# Side-chain replacements in a nanobody against a DUF3617 protein

The target is a DUF3617 family protein from Alphaproteobacteria, possibly a single domain of it: MFGQLRPGTWGIRERGEDRARRVCLRSERDLVQLRHRGQSCRRIVIEDNASAATIQYSCGGSGYGRTSIRRESPDLVQLRTDGFDGGAPFSFEAEGRRVGDCR

The starting binder is a 117-residue nanobody: EVQLVESGGGLVQTGGSLRLSCTASGSITRFAFMGWYRQVPGTQYELVAGILSFGVTYYEDSVKGRFTISRDNAKNTLYLQMNSLKPEDTGMYYCAGAPHGSSKLSWGQGTQVTVSS

The two are predicted to dock like this:
Amino acid sequence: MFGQLRPGTWGIRERGEDRARRVCLRSERDLVQLRHRGQSCRRIVIEDNASAATIQYSCGGSGYGRTSIRRESPDLVQLRTDGFDGGAPFSFEAEGRRVGDCR
Amino acid sequence: EVQLVESGGGLVQTGGSLRLSCTASGSITRFAFMGWYRQVPGTQYELVAGILSFGVTYYEDSVKGRFTISRDNAKNTLYLQMNSLKPEDTGMYYCAGAPHGSSKLSWGQGTQVTVSS
Repeated sequence: MFGQLRPGTWGIRERGEDRARRVCLRSERDLVQLRHRGQSCRRIVIEDNASAATIQYSCGGSGYGRTSIRRESPDLVQLRTDGFDGGAPFSFEAEGRRVGDCR
Repeated sequence: EVQLVESGGGLVQTGGSLRLSCTASGSITRFAFMGWYRQVPGTQYELVAGILSFGVTYYEDSVKGRFTISRDNAKNTLYLQMNSLKPEDTGMYYCAGAPHGSSKLSWGQGTQVTVSS
């Protein structure tokens, strides 16, 4: 699934939010670890096919999560992520849309 | 709207055990997160134990090895097994849950746990 996504800057908009956060998509981690950005975490692939992926990840004491991503086009994904950021639970849906090049 | 009702609190001596239950008015599979929070009078609520829909659990350091969170989807019930209880565990215990895609918690009414020395 991730090889089917166009590289570049992606706007990630959480459901119910007005603004999108920009992320440079360099690897799958940049979409999977939205609450654990920049952390080197262990990952387990639950599912990965042409249109969808589900990745579970563990960042040790910093927490863990599971992210499911459905590809609608090379420039558009719908994602859901659930987990713990430390002791704080999170669960949200978001839309990711490629908006340009990185830099 | 799903209601959460706690039970199983009470008075117990140090070293004793209690099992808390939280029964939902609907399917608990709708929750991405369920957990047990406690409040000691004059303090904030703290997450004691939590469980995600895919089975991963969280425990506060002070309860690790003594408390076990579990759920039974068929009975729409969340449990907290509390062993080796200490006076410091005294407080009001609340069941809470957040539906998929939301961080907003639905709360139960609470059940009192009192641990005597």

Residues are numbered sequentially along each chain, not by an antibody scheme. Every structure and outcome here is computed, and none has been measured.

The site lies on the target's strands, where aromatic Y64 and F84 and the P89–F90 stretch offer nonpolar surface alongside polar Q56, R66, D82 and S91. At the start, binder F33 in CDR1, L47 in the framework, and L52 and Y58 in CDR2 gather around target F84. Elsewhere in CDR2, F54 lies against target Q56 and R66, and V56 against target Y64. In CDR3, H100 meets target R80, while G101 and S102 hydrogen-bond through their backbones to target S91.

## Round 1: Y58I/S102T

With Y58I in CDR2 and S102T in CDR3, the nanobody ranks far better than the start. Binder Y58 packed against target F84, whereas I58 reaches both F84 and Y64, suggesting that a branched hydrocarbon fits well between these rings. T102 keeps the backbone hydrogen bond to target S91.

Binder A32 also gains contact with target D82, and binder F54 with target G65, while binder H100 lets go of R80. This round cannot divide the credit between the replacements, and both are carried forward.

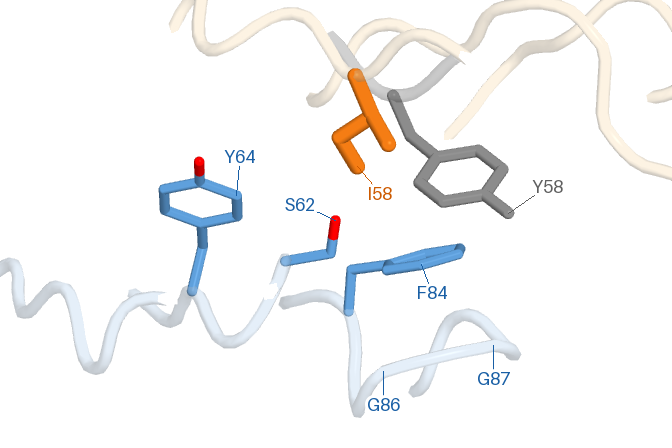
Y58I near target Y64 and F84, with the old side chain in gray, the new one in orange and target residues in blue. The close-ups each come from a single predicted structure, whose polar contacts are dashed; only those that persist from model to model count as bonds in the text.

## Round 2: H100F

H100F, in CDR3, ranks better than the best design so far and is kept. The histidine only grazed target D82 and S91, but phenylalanine settles against D82. Binder L52 now reaches target Y64, and binder S53 hydrogen-bonds to D82. Phenylalanine cannot pair with an acidic group, so the benefit probably comes from shape and a better-seated CDR2.

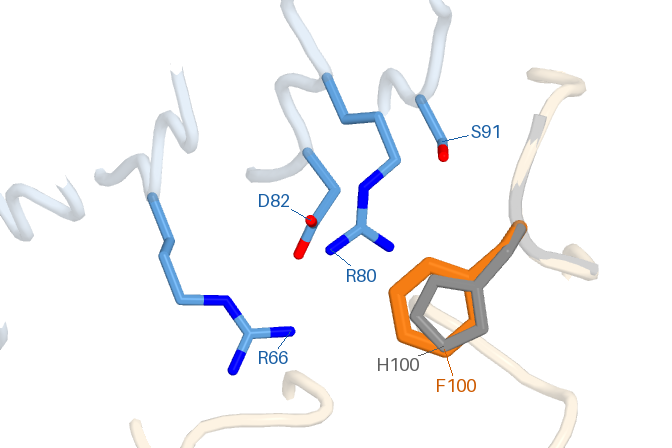
H100F with target R66, R80, D82 and S91.

## Round 3: F33P/G101N

Combining F33P in CDR1 with G101N in CDR3 ranks far worse. Binder F33 had rested on target F84 and P89, and the G101 backbone had bonded to target S91. The variant has no reliable placement, so its contacts cannot be read. Proline restricts the backbone, and asparagine adds a side chain where there was none. Either could be responsible.

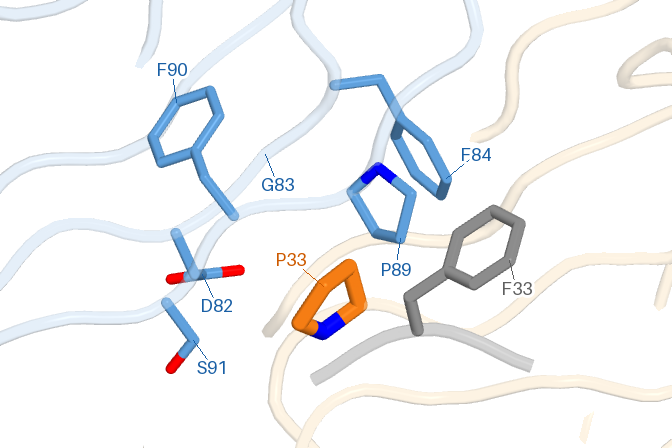
F33P beside target F84, P89 and their neighbors.

## Round 4: F54N/S103Y

The F54N/S103Y variant ranks far worse, and the prediction settles on no definite binding arrangement. In CDR2, binder F54 had spread across target Q56, G65, R66 and D82, a surface that asparagine is probably too small to cover. In CDR3, S103 only skirted target P89, F90 and S91, and tyrosine might crowd that edge. The two effects cannot be separated here.

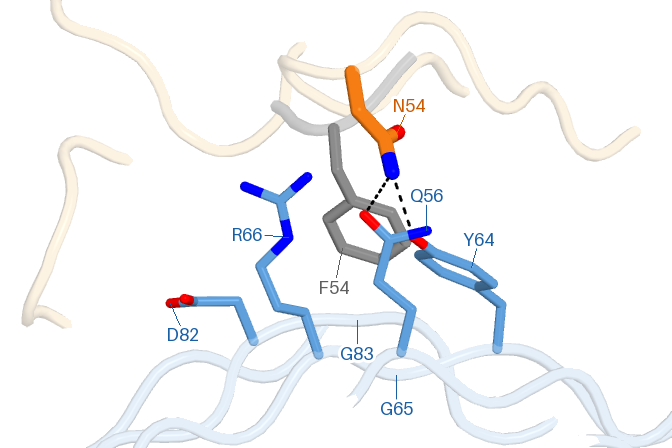
F54N with target Q56, G65, R66 and D82.

## Round 5: F33L/F100N

Pairing F33L with F100N gives a design that ranks far worse. Two binder rings disappear together, one from target F84 and P89 and the other from target D82, and the modelled complex becomes uncertain. Leucine preserves hydrophobicity but not a flat shape, while asparagine preserves neither. Which loss matters more remains open.

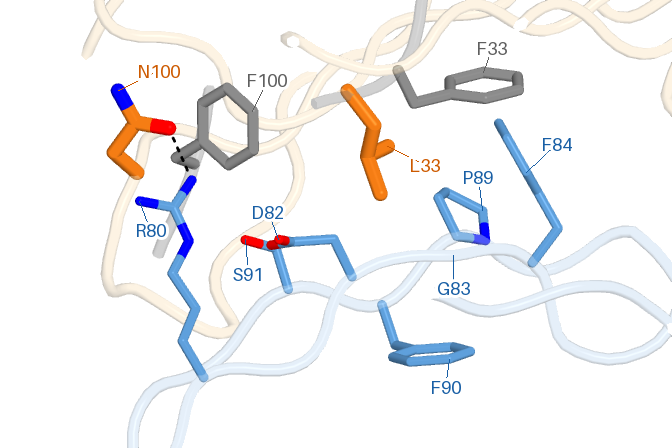
F33L/F100N near target D82, F84 and P89.

## Round 6: V56Y

On its own, the CDR2 replacement V56Y ranks far worse. Tyrosine still touches target Y64, as valine did, but its neighbors suffer: binder L52 loses target Y64 and F84, and binder S53 loses its hydrogen bond to target D82. A new contact between binder L105 and target P89 does not compensate. The larger ring seems to displace the rest of the loop.

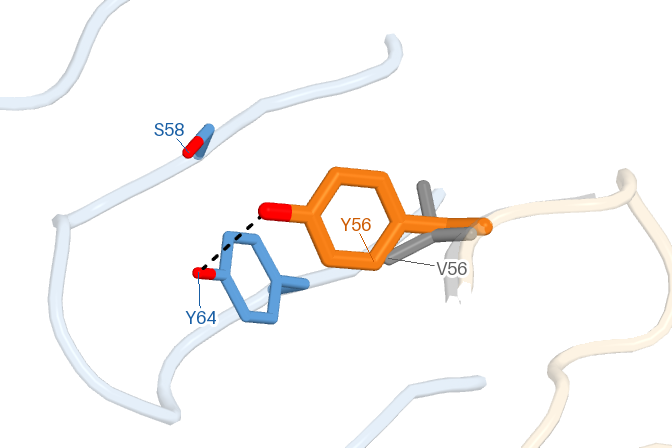
V56Y next to target S58 and Y64.

## Round 7: F54L/P99V

F54L together with P99V in CDR3 ranks far worse, leaving no trustworthy model of the complex. Leucine offers less flat surface than binder F54 presented to target Q56, G65, R66 and D82. Binder P99 hardly touched target S91, but proline can shape a loop without making contacts, so either replacement might explain the drop.

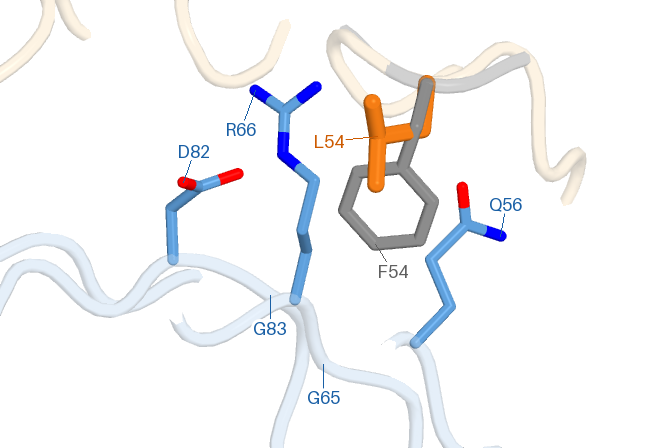
F54L near target Q56, G65, R66 and D82, with the variant overlaid on the earlier design's pose.

## Round 8: I58R

Putting arginine into CDR2 with I58R ranks far worse. R58 stays on target F84 and hydrogen-bonds to the backbone of target G61 and G86, but gives up target Y64. Binder L47 loses F84, L52 loses Y64, and S53 loses its bond to target D82, although binder F100 picks up target R80. The new hydrogen bonds apparently cannot repay the disturbed packing around the target's aromatic rings.

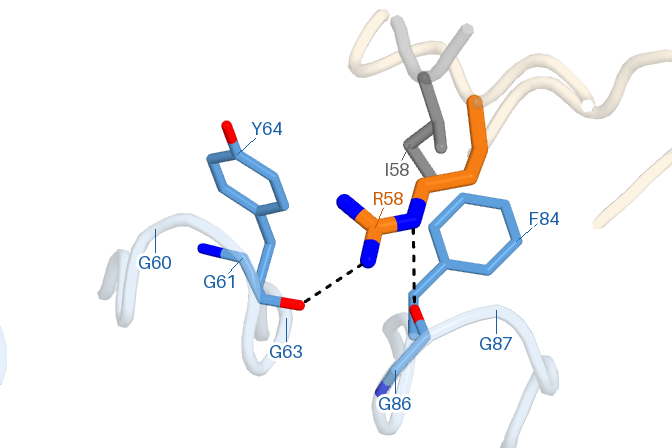
I58R among target G61, Y64, F84 and G86.

## Round 9: F54A

F54A ranks far worse. Cutting the binder's ring back to a methyl group removes most of what covered target Q56, G65, R66 and D82, and no dependable pose remains. Because this replacement comes alone, it shows that the prediction relies on F54. Polar residues still have carbon-rich portions, and these plausibly give the ring a surface to rest on.

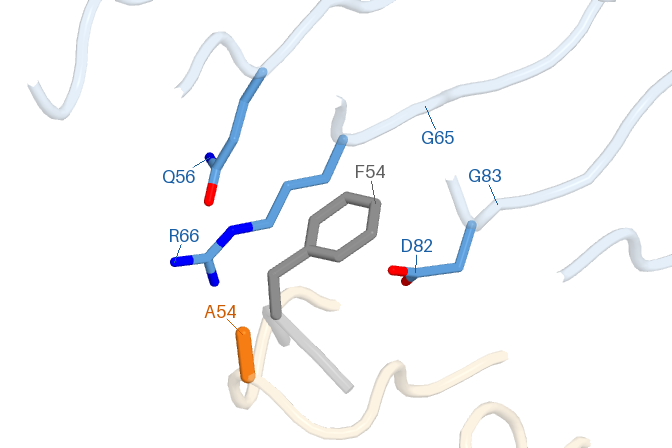
F54A facing target Q56, G65, R66 and D82.

## Round 10: A98L

The design ranks better with A98L in CDR3, and this becomes the best design so far. Alanine scarcely reached target P89, whereas leucine lies against both P89 and F90. The longer hydrocarbon likely fills unused space over this nonpolar stretch. The gain comes even though binder F33 loses contact with target F84, and binder F54 with target D82.

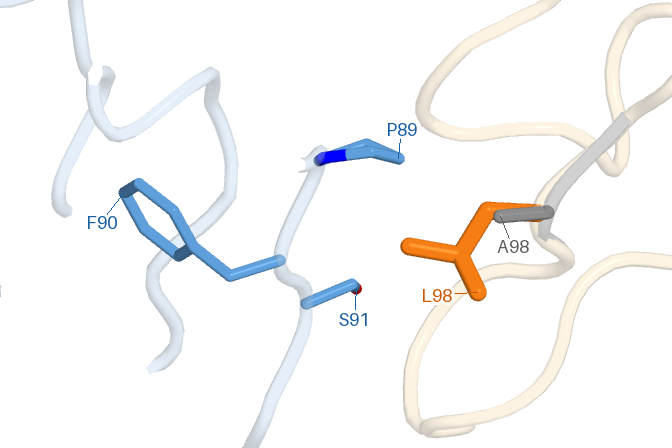
A98L alongside target P89, F90 and S91.

## Round 11: A32N

A32N, in CDR1, ranks worse. Asparagine keeps alanine's contact with target D82, adds target S91 and hydrogen-bonds to the backbone of target F90. Binder F33 and F100 also reach target F84 and R80, respectively. However, binder T102 loses its backbone bond to S91, and binder S53 loses a hydrogen bond it had been making to target R66. The added bond may come at the expense of better-placed ones.

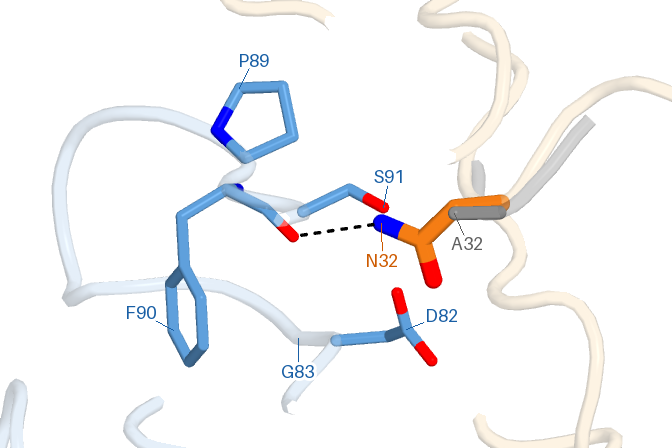
A32N with target D82, F90 and S91.

## Round 12: F33L/F100I

The double replacement F33L/F100I ranks far worse and cannot be placed on the target with confidence. Binder F33 had been touching target P89, and binder F100 target D82. Both new side chains are hydrophobic, so that property alone appears insufficient for this pair of positions. Since F33L also appeared in round 5, it could account for both results, and neither establishes what position 100 tolerates.

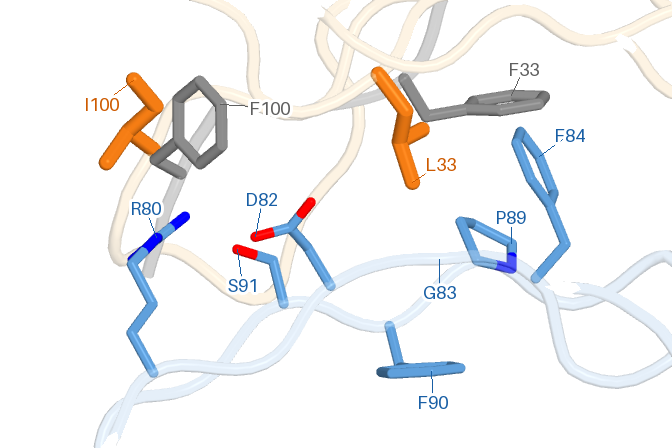
F33L/F100I with target D82, F84 and P89.

## Round 13: I58Y

Restoring the original tyrosine with I58Y ranks worse. Y58 retains target F84 but trades target Y64 for S62, while binder F33 regains F84. This isolates position 58 and suggests that isoleucine contributed to the gain in round 1. Both tyrosine and arginine miss Y64, which supports the idea that bridging the two target rings is what helps.

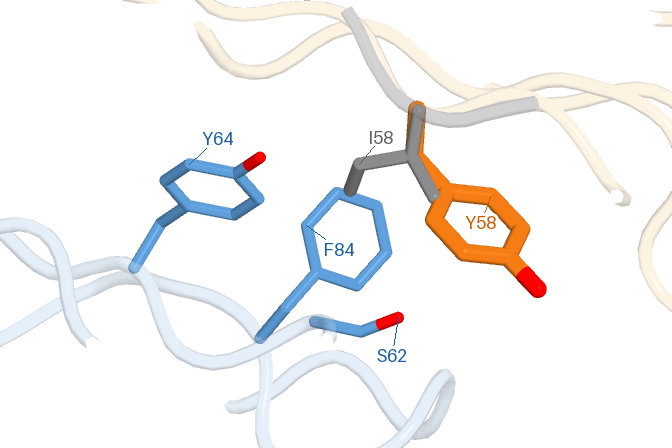
I58Y near target S62, Y64 and F84.

## Round 14: F33D

With F33D, the nanobody ranks far worse and its position on the target is unresolved. The binder ring that lay on target P89 gives way to a short, charged side chain. Aspartate would be costly to bury beside nonpolar residues, and target D82 might repel it, though without a reliable structure these remain inferences.

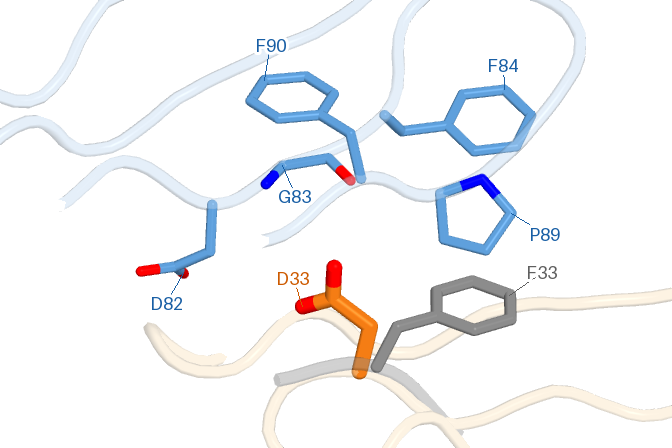
F33D near target D82, F84 and P89, with the variant superimposed on the earlier design's pose.

## Round 15: A32N/F54Y

A32N combined with F54Y ranks far worse, with no convincing pose. Binder A32 had met target D82, and binder F54 had covered target Q56, G65 and R66. A32N alone caused a smaller setback and kept a defined interface. The further drop therefore points to tyrosine's added hydroxyl, or to a poor match between the two replacements.

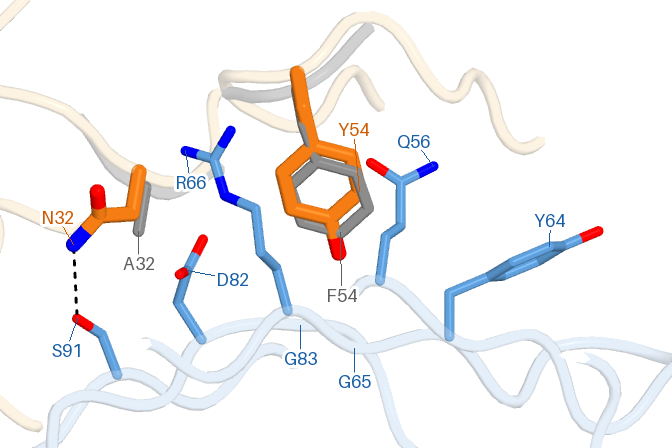
A32N/F54Y with target Q56, G65, R66, D82 and S91.

## Round 16: F33G

Removing the side chain with F33G ranks worse. Binder position 33 loses target P89 and makes no lasting contact, and binder S53 loses its bond to target R66. Other binder residues step in: Y37 hydrogen-bonds to the backbone of target G87, L47 touches G87, and L105 reaches P89. An empty space here seems easier to accommodate than the charge of aspartate, though phenylalanine remains preferred.

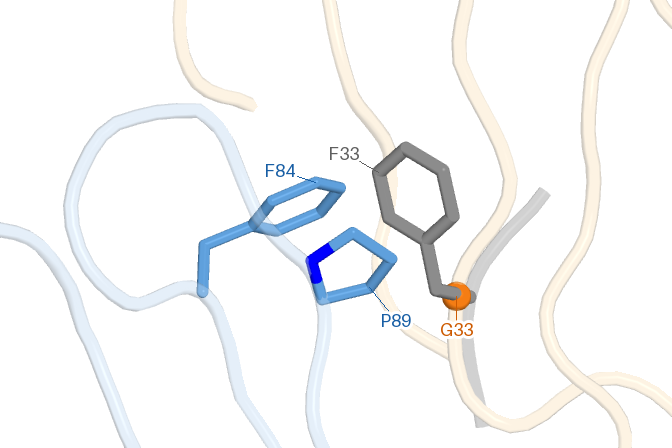
F33G beside target F84 and P89.

## The resulting design

The best design overall comes from round 10 and carries Y58I/A98L/H100F/S102T. It ranks far better than the start, and its interface is predicted with confidence.

Its sequence is: EVQLVESGGGLVQTGGSLRLSCTASGSITRFAFMGWYRQVPGTQYELVAGILSFGVTIYEDSVKGRFTISRDNAKNTLYLQMNSLKPEDTGMYYCAGLPFGTSKLSWGQGTQVTVSS

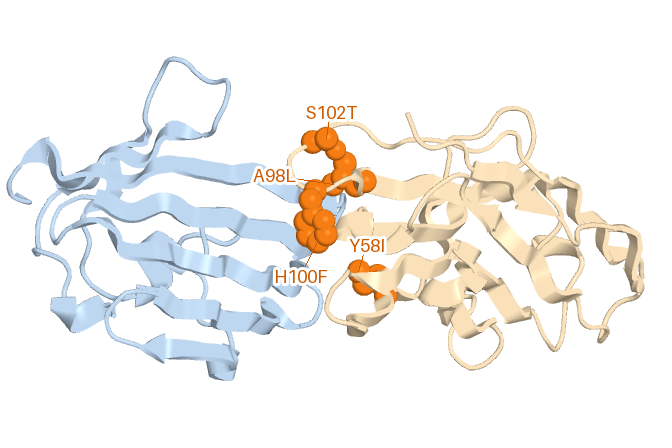
The whole final complex, with the target in pale blue, the binder in pale orange and the side chains that differ from the start as orange spheres.

## What this target wants from a binder

The predictions favor well-fitted nonpolar side chains across the target's strands. Around target Y64 and F84, that means aliphatic residues: isoleucine at binder position 58 to bridge the rings, a small valine at 56, and leucines at 47 and 52. Leucine at 98 covers target P89 and F90.

Phenylalanine is favored at binder position 54, over target Q56, G65 and R66, and at 33, against target P89. It also outperforms histidine at 100, beside target D82. The polar contacts worth preserving run from binder S53 to target R66 and D82, and from the backbones of binder G101 and T102 to target S91. Whether threonine itself helps at 102 is untested.

The predictions argue against removing the ring at binder position 33 or 54, placing aspartate at 33 or arginine at 58, using tyrosine at 56 or 58, and enlarging A32 to asparagine. On this surface, a new hydrogen bond is not expected to strengthen binding if it disrupts the packing and bonds already in place.